# A nanobody against a Streptomyces CDI immunity protein domain

The surface this nanobody covers is a short strand, the loops on either side of it and a neighbouring helical face. It belongs to a CDI immunity protein domain-containing protein from Streptomyces, and it offers exposed backbone groups alongside hydrophobic side chains. All structures and binding outcomes here are computed rather than measured.

Target sequence: MKIADHFQELWSPSLGASRGSVRDSLAGSSYDDEREIVQYLLSGHDLFNIMGSSDDVLGSGRTIMGGDSVYSDGEWVWRGDLCFYVRTYHVTLPPEFLERIRAFDYVMPTEDLPSLMEIARKLRTQL

Starting nanobody: QVQLQESGGGVVGPGGSLRLACAFSGRGANRYVMAWFRQTPGEERDFVAAINWNGLSISYGDFVEGRFTITRDNAKNTVNLQMNFLKPEDTADYYCAAINTRDPENPYRYWGQGTQVTVSS

Numbering is sequential along each chain and follows no antibody scheme. At the start, the binder's CDR2 residues Asn52, Trp53 and Asn54 hydrogen-bond to the target's strand backbone at Asp46 and Leu47. The binder's Phe37, Phe47, Ile99 and Tyr108 gather around target Met51 in the adjoining loop. Each design is made from the current lead, initially this nanobody, and compared with it.

## 1. N52S

The swap N52S sends computed binding sharply down. In the current lead, Asn52 of CDR2 hydrogen-bonds to the backbone of target Leu47. Serine is also polar but may be too short to reach, and the design has no reliable bound pose.

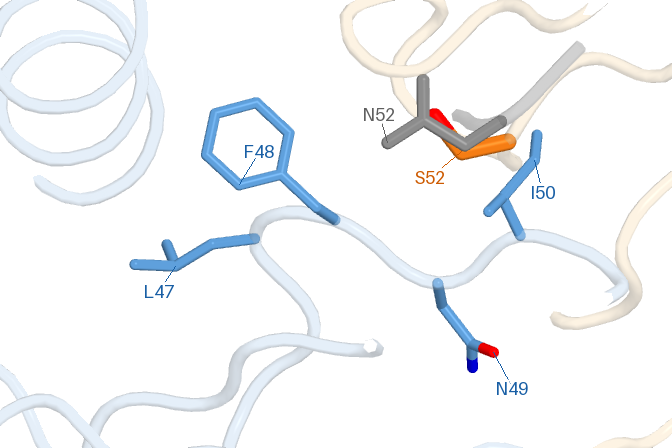
N52S is shown near target Leu47 and Asn49, with the old side chain gray, the new one orange and target residues blue. Each close-up shows one of several predicted models, with close polar atoms joined by dashes; the description keeps to bonds found in a majority of the models.

## 2. S57I, T101R, Y108K

With S57I, T101R and Y108K, the design ranks far lower. Ser57 in CDR2 normally rests against target Ile50, while in CDR3 Thr101 hydrogen-bonds to target Asn49 and Tyr108 touches target Met51. Two new positive charges may suit this largely hydrophobic loop poorly, but no dependable structure emerges to separate the swaps.

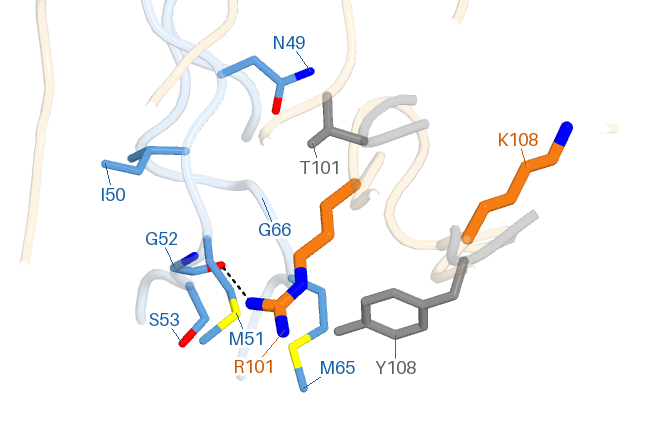
T101R and Y108K are shown with target Asn49, Met51 and Met65.

## 3. L56I, I99P, R102Q

Combining L56I, I99P and R102Q is predicted to weaken binding greatly. Leu56 in CDR2 lies against target Phe48, Ala120 and Arg124. In CDR3, Ile99 meets target Met51, and Arg102 bonds to the target's Gly44 backbone and forms a salt bridge with its Asp46. Glutamine cannot keep that charge pair and proline may bend the loop, though the new pose is uncertain.

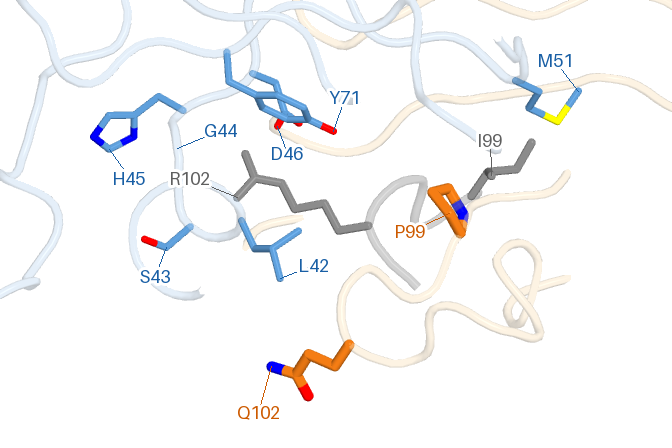
R102Q and I99P are laid onto the earlier pose, near target Gly44, Asp46 and Met51.

## 4. N52T

N52T makes the modelled interface deteriorate severely, leaving no convincing placement. Threonine, like serine, replaces an amide with a hydroxyl of shorter reach. Together the two swaps suggest that polarity alone cannot preserve the bond to the target's Leu47 backbone.

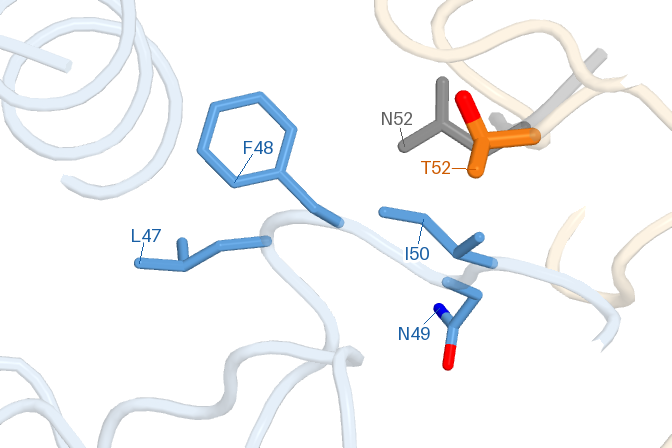
N52T appears beside target Leu47, Phe48 and Asn49.

## 5. N54W

Computed binding falls steeply with N54W. Asn54 in CDR2 hydrogen-bonds to the backbone of target Leu47 and touches Met117 on the target's helix. The tryptophan cannot be placed with confidence, but its ring is plausibly too large for this spot between strand and helix.

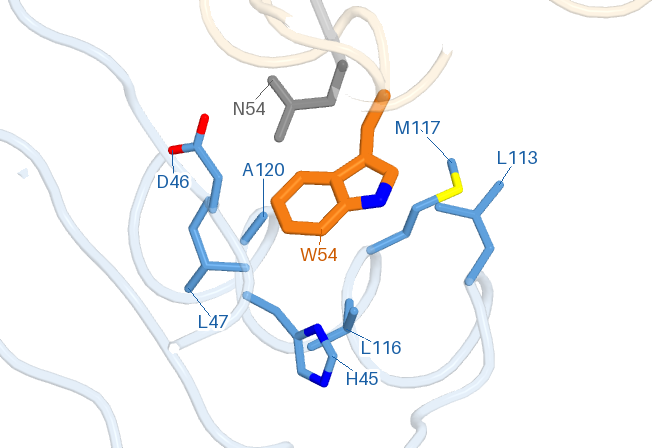
N54W is shown with target Asp46, Leu47 and Met117.

## 6. V33I, I99G, T101F

The design carrying V33I, I99G and T101F ranks far below the current lead. Val33 in CDR1 contacts target Asn49 and Ile50. In CDR3, glycine removes a side chain that meets target Met51, and phenylalanine lacks threonine's hydroxyl for bonding to target Asn49. Either loss could matter, but the design yields no trustworthy pose.

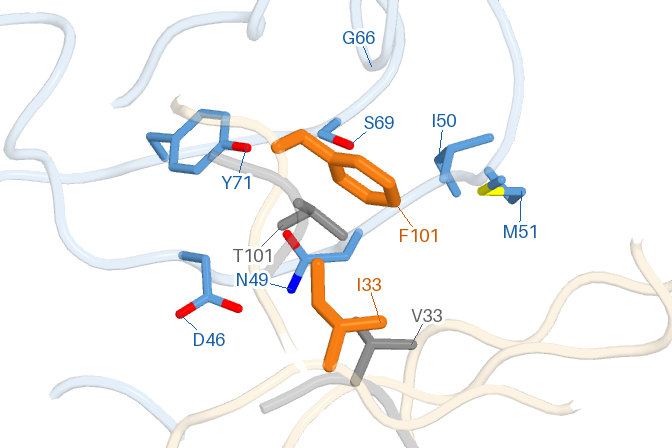
T101F and V33I appear near target Asn49, Ile50 and Met51.

## 7. R31Q, N52Y, N54V

After R31Q, N52Y and N54V, the nanobody is predicted to bind much more weakly. Arg31 in CDR1 ordinarily leans on target Leu113, and both asparagines bond to the backbone of target Leu47. Removing both amides is a likely cause, although the new contacts remain unresolved.

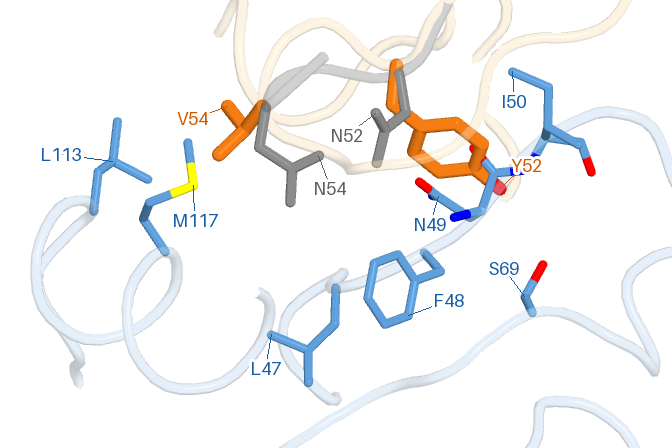
N54V and N52Y are laid onto the earlier pose, beside target Leu47, Asn49 and Met117.

## 8. Y32M, V33I, S59K, D103N

With Y32M, V33I, S59K and D103N, computed binding goes up. Ile33 keeps valine's contacts with target Asn49 and Ile50 and also reaches target Met51. Lys59 in CDR2 lies against target Ile50, which serine only grazes. Binder positions 32 and 103 make no lasting contact before or after.

Elsewhere, Arg31 gains a salt bridge with target Asp46, and Leu56 meets target Arg121. Fuller coverage of the hydrophobic loop may explain the gain, but no single swap can be credited. All four carry forward in the new lead.

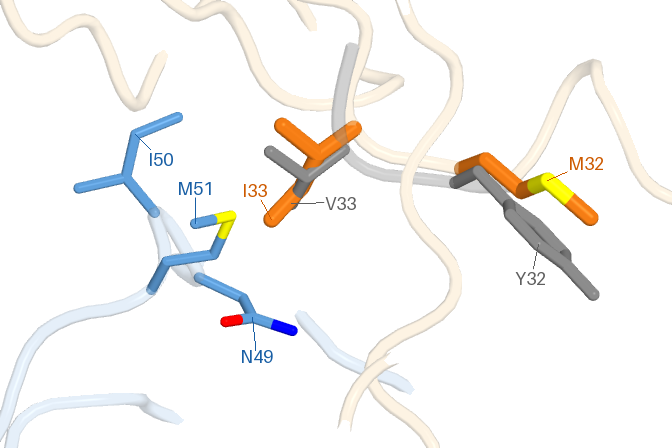
V33I and Y32M are shown with target Asn49, Ile50 and Met51.

## 9. Y108T

The swap Y108T ranks higher and joins the current lead. Although this CDR3 tyrosine touches target Met51 in the starting design, it has no steady target contact by this stage, and neither does threonine. The contacts do not explain the improvement.

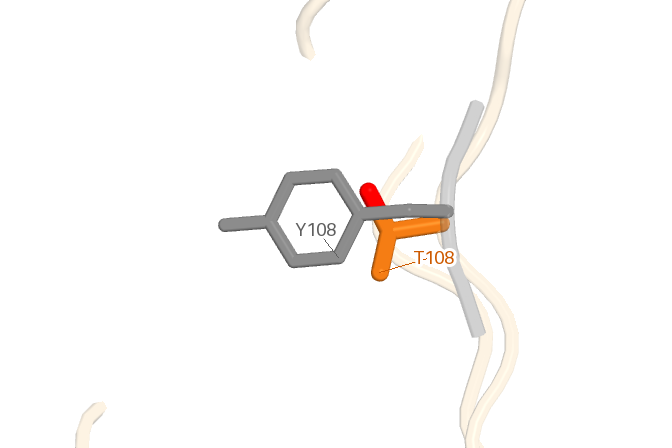
Y108T is shown with no target residue close enough to be drawn.

## 10. A50M, L56Q, P104L, E105M

Together, A50M, L56Q, P104L and E105M make the modelled interface much worse. In the current lead, Ala50 of CDR2 touches target Ile50, and Leu56 meets target Phe48 and the helix. In CDR3, Pro104 contacts target Met65 and Gly66, and Glu105 also touches that methionine. Crowding, lost hydrophobic contact or a looser CDR3 could each contribute, and there is no reliable pose to decide among them.

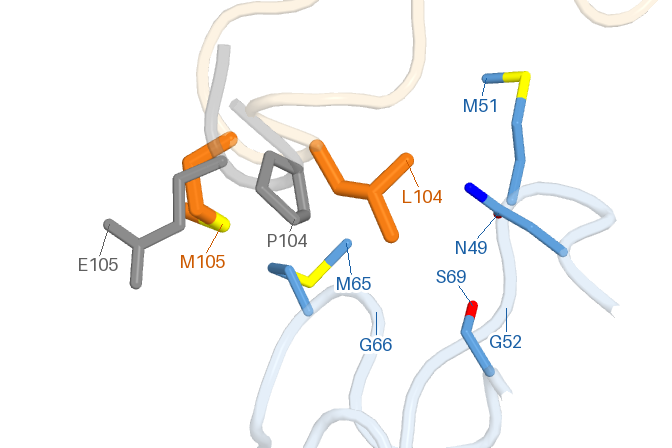
P104L and E105M are laid onto the earlier pose, near target Met65 and Gly66.

## 11. S57W, T101L, N106T

S57W, T101L and N106T bring a large drop in computed binding. Tryptophan adds bulk where Ser57 meets target Ile50, and leucine has no hydroxyl to replace Thr101's bond to target Asn49. Asn106 in CDR3 has no persistent contact to lose. How this design would sit on the target is unclear.

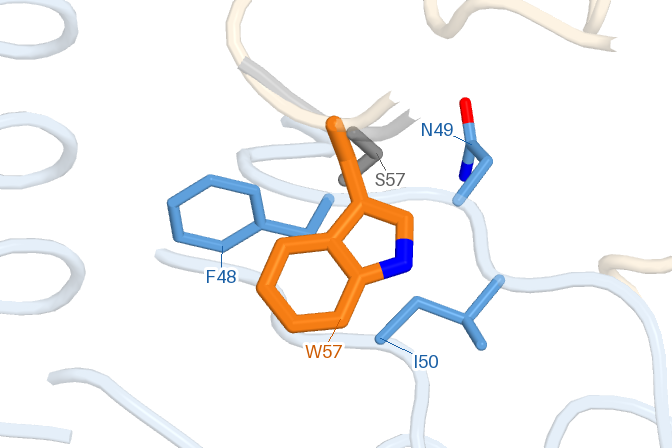
S57W appears beside target Phe48, Asn49 and Ile50.

## 12. S57W

On its own, S57W ranks far lower than the current lead. Tryptophan still touches target Ile50, but the binder's Ala50 and Lys59 lose that residue, and Thr101 loses its bond to target Asn49. Contacts gained by Trp53 and Arg102 with target Asp46, and by Pro107 with target Met65, do not compensate. The large ring appears to push its neighbours off the loop.

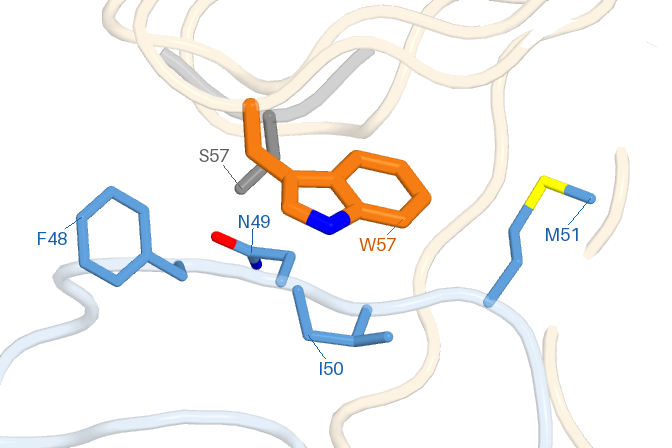
S57W is shown with target Asn49, Ile50 and Met51.

## 13. T101I

The T101I design is predicted to bind far more weakly. Isoleucine trades the hydrogen bond to target Asn49 for contact with target Met51. Elsewhere, Asn52 loses its bond to the target's Leu47 backbone, Leu56 leaves target Arg124, and Glu105 leaves target Met65. A new hydrogen bond from Trp53 to target Asp46 and a salt bridge from Glu105 to target Arg87 are not enough. Threonine's hydroxyl probably helps keep the wider interface aligned.

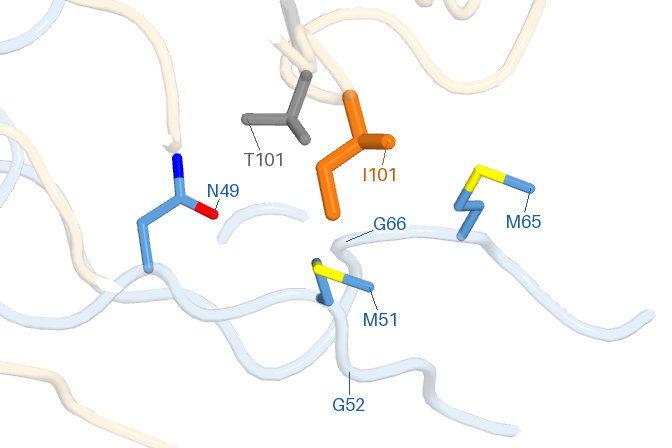
T101I is shown near target Asn49 and Met51, with the old binder laid onto the new pose.

## 14. I51M, K59Y, E105W

With I51M, K59Y and E105W, the modelled interface improves. Whereas Glu105 touches target Met65, Trp105 lies against the target's helical residues Val38, Cys83, Phe84 and Arg87, a mostly nonpolar patch suited to a broad ring. In CDR2, position 51 gives up its faint contact with target Ile50, and Tyr59 only brushes target Asn49 and Ile50.

The pose also shifts. Ala50 moves from target Ile50 to target Met51, and Asn52 adds packing and a hydrogen bond with target Asn49. Ile33 leaves target Ile50, and Trp53 loses its bond to the target's Asp46 backbone. The swaps are not tested separately, and all three pass into the current lead.

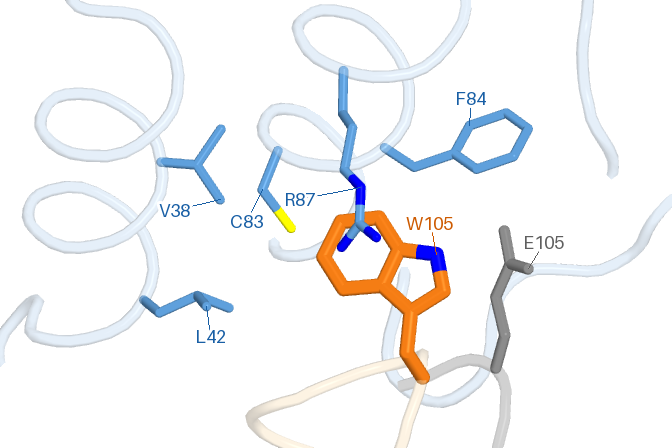
E105W is shown with target Val38, Cys83, Phe84 and Arg87, with the old binder laid onto the new pose.

## 15. L56V, Y59V, P104G

The swaps L56V, Y59V and P104G drive computed binding far down. Leu56 now contacts target Phe48 and Met117, with a backbone hydrogen bond to target Arg124. Pro104 sits against target Ile64 and Cys83, while Tyr59 makes only glancing contact. All three side chains shrink, which may cost packing, and glycine may loosen CDR3, but no firm pose confirms this.

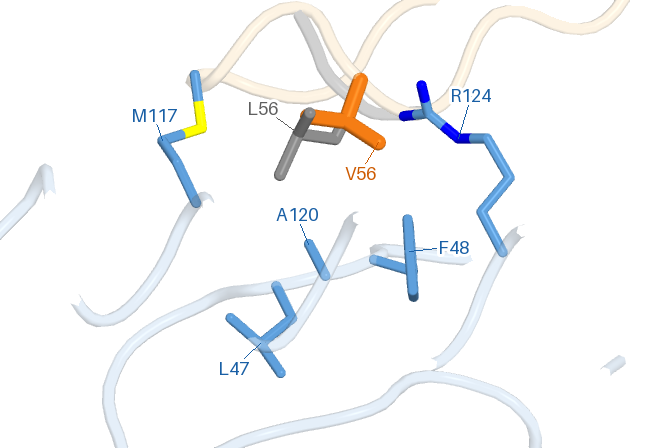
L56V is laid onto the earlier pose, near target Phe48, Met117 and Arg124.

## 16. W105Y

W105Y ranks much lower. Tyrosine retains the contact with target Arg87 but loses those with target Val38, Cys83 and Phe84. This single swap suggests that an aromatic ring is not sufficient in this pose, and that spanning the patch takes tryptophan's larger nonpolar surface.

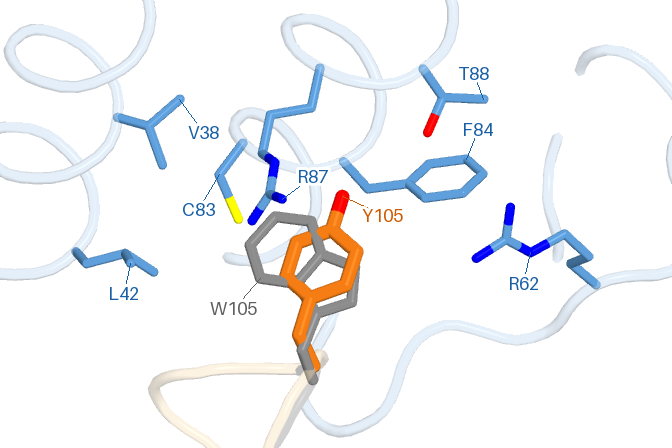
W105Y appears with target Val38, Cys83, Phe84 and Arg87.

## 17. R31Q, I33A, N52Y

Under R31Q, I33A and N52Y, the modelled interface deteriorates markedly. In the current lead, Arg31 forms a salt bridge with target Glu111, Ile33 touches target Asn49 and Met51, and Asn52 bonds to the target's Leu47 backbone and Asn49. The design has no credible pose. Its result fits the other swaps of Asn52, though the lost charge and smaller side chain in CDR1 may also count.

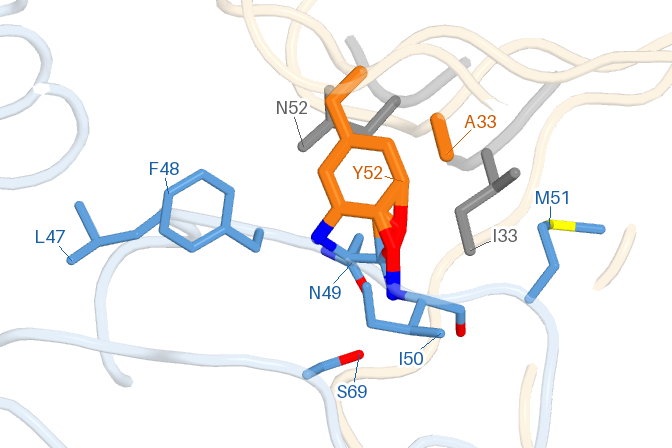
N52Y and I33A are shown near target Leu47, Asn49 and Met51.

## 18. R31Y, I33W, T101Y, P104V

A design with R31Y, I33W, T101Y and P104V is expected to bind far more weakly. Thr101 now bonds to the backbone of target Ile50 and touches target Met51 and Met65. Large rings at binder positions 33 and 101 may crowd this loop. The other swaps remove the charge facing target Glu111 and the proline against target Ile64 and Cys83. With the placement uncertain, these effects cannot be separated.

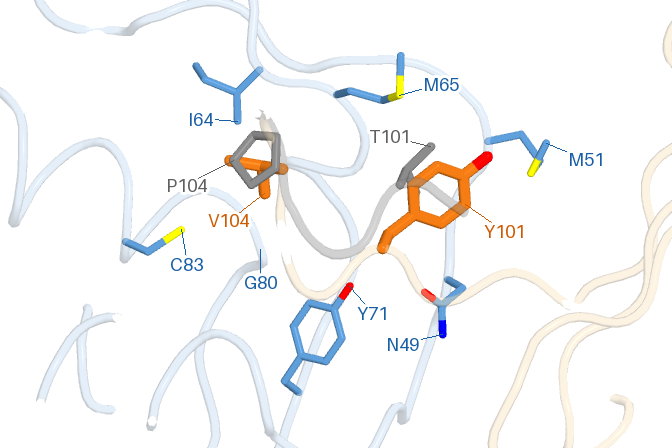
T101Y and P104V appear with target Met51, Ile64, Met65 and Cys83.

## The final design and what the target favors

Design 14 is the best overall and ranks far above the start. It carries Y32M, V33I, I51M, S59Y, D103N, E105W and Y108T, and its interface is predicted with confidence.

Final sequence: QVQLQESGGGVVGPGGSLRLACAFSGRGANRMIMAWFRQTPGEERDFVAAMNWNGLSIYYGDFVEGRFTITRDNAKNTVNLQMNFLKPEDTADYYCAAINTRNPWNPTRYWGQGTQVTVSS

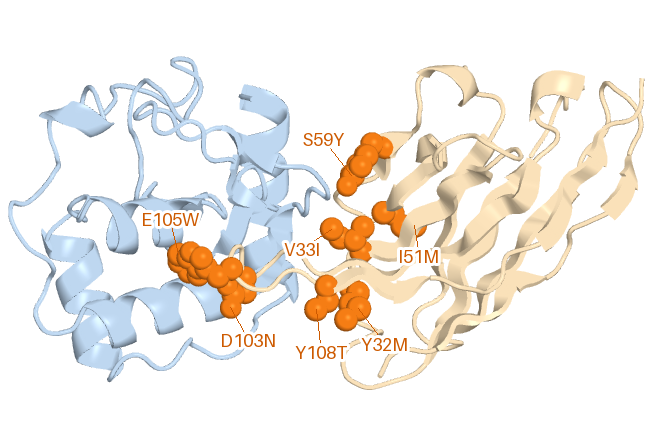
The whole final complex shows the target in pale blue and the binder in pale orange, with side chains that differ from the start as orange spheres.

Along the target's strand, the predictions favor compact amides at binder positions 52 and 54, where asparagines bond to exposed backbone. Nearby, Trp53 and Arg102 engage target Asp46, and Arg31 pairs with target Glu111, although no single swap tests these three.

Around target Met51, the favored arrangement is a hydrophobic cluster of the binder's Ile33, Phe37, Phe47, Ala50 and Ile99, bordered by small hydrogen-bonding residues, Ser57 and Thr101. Leu56 covers target Phe48 and Met117, and Pro104 meets target Ile64 and Cys83. Bulk is favored at binder position 105, where tryptophan spans the patch around target Phe84.

The single swaps argue most clearly against shortening Asn52, placing tryptophan at 54 or 57, exchanging Thr101 for nonpolar isoleucine, or reducing Trp105 to tyrosine.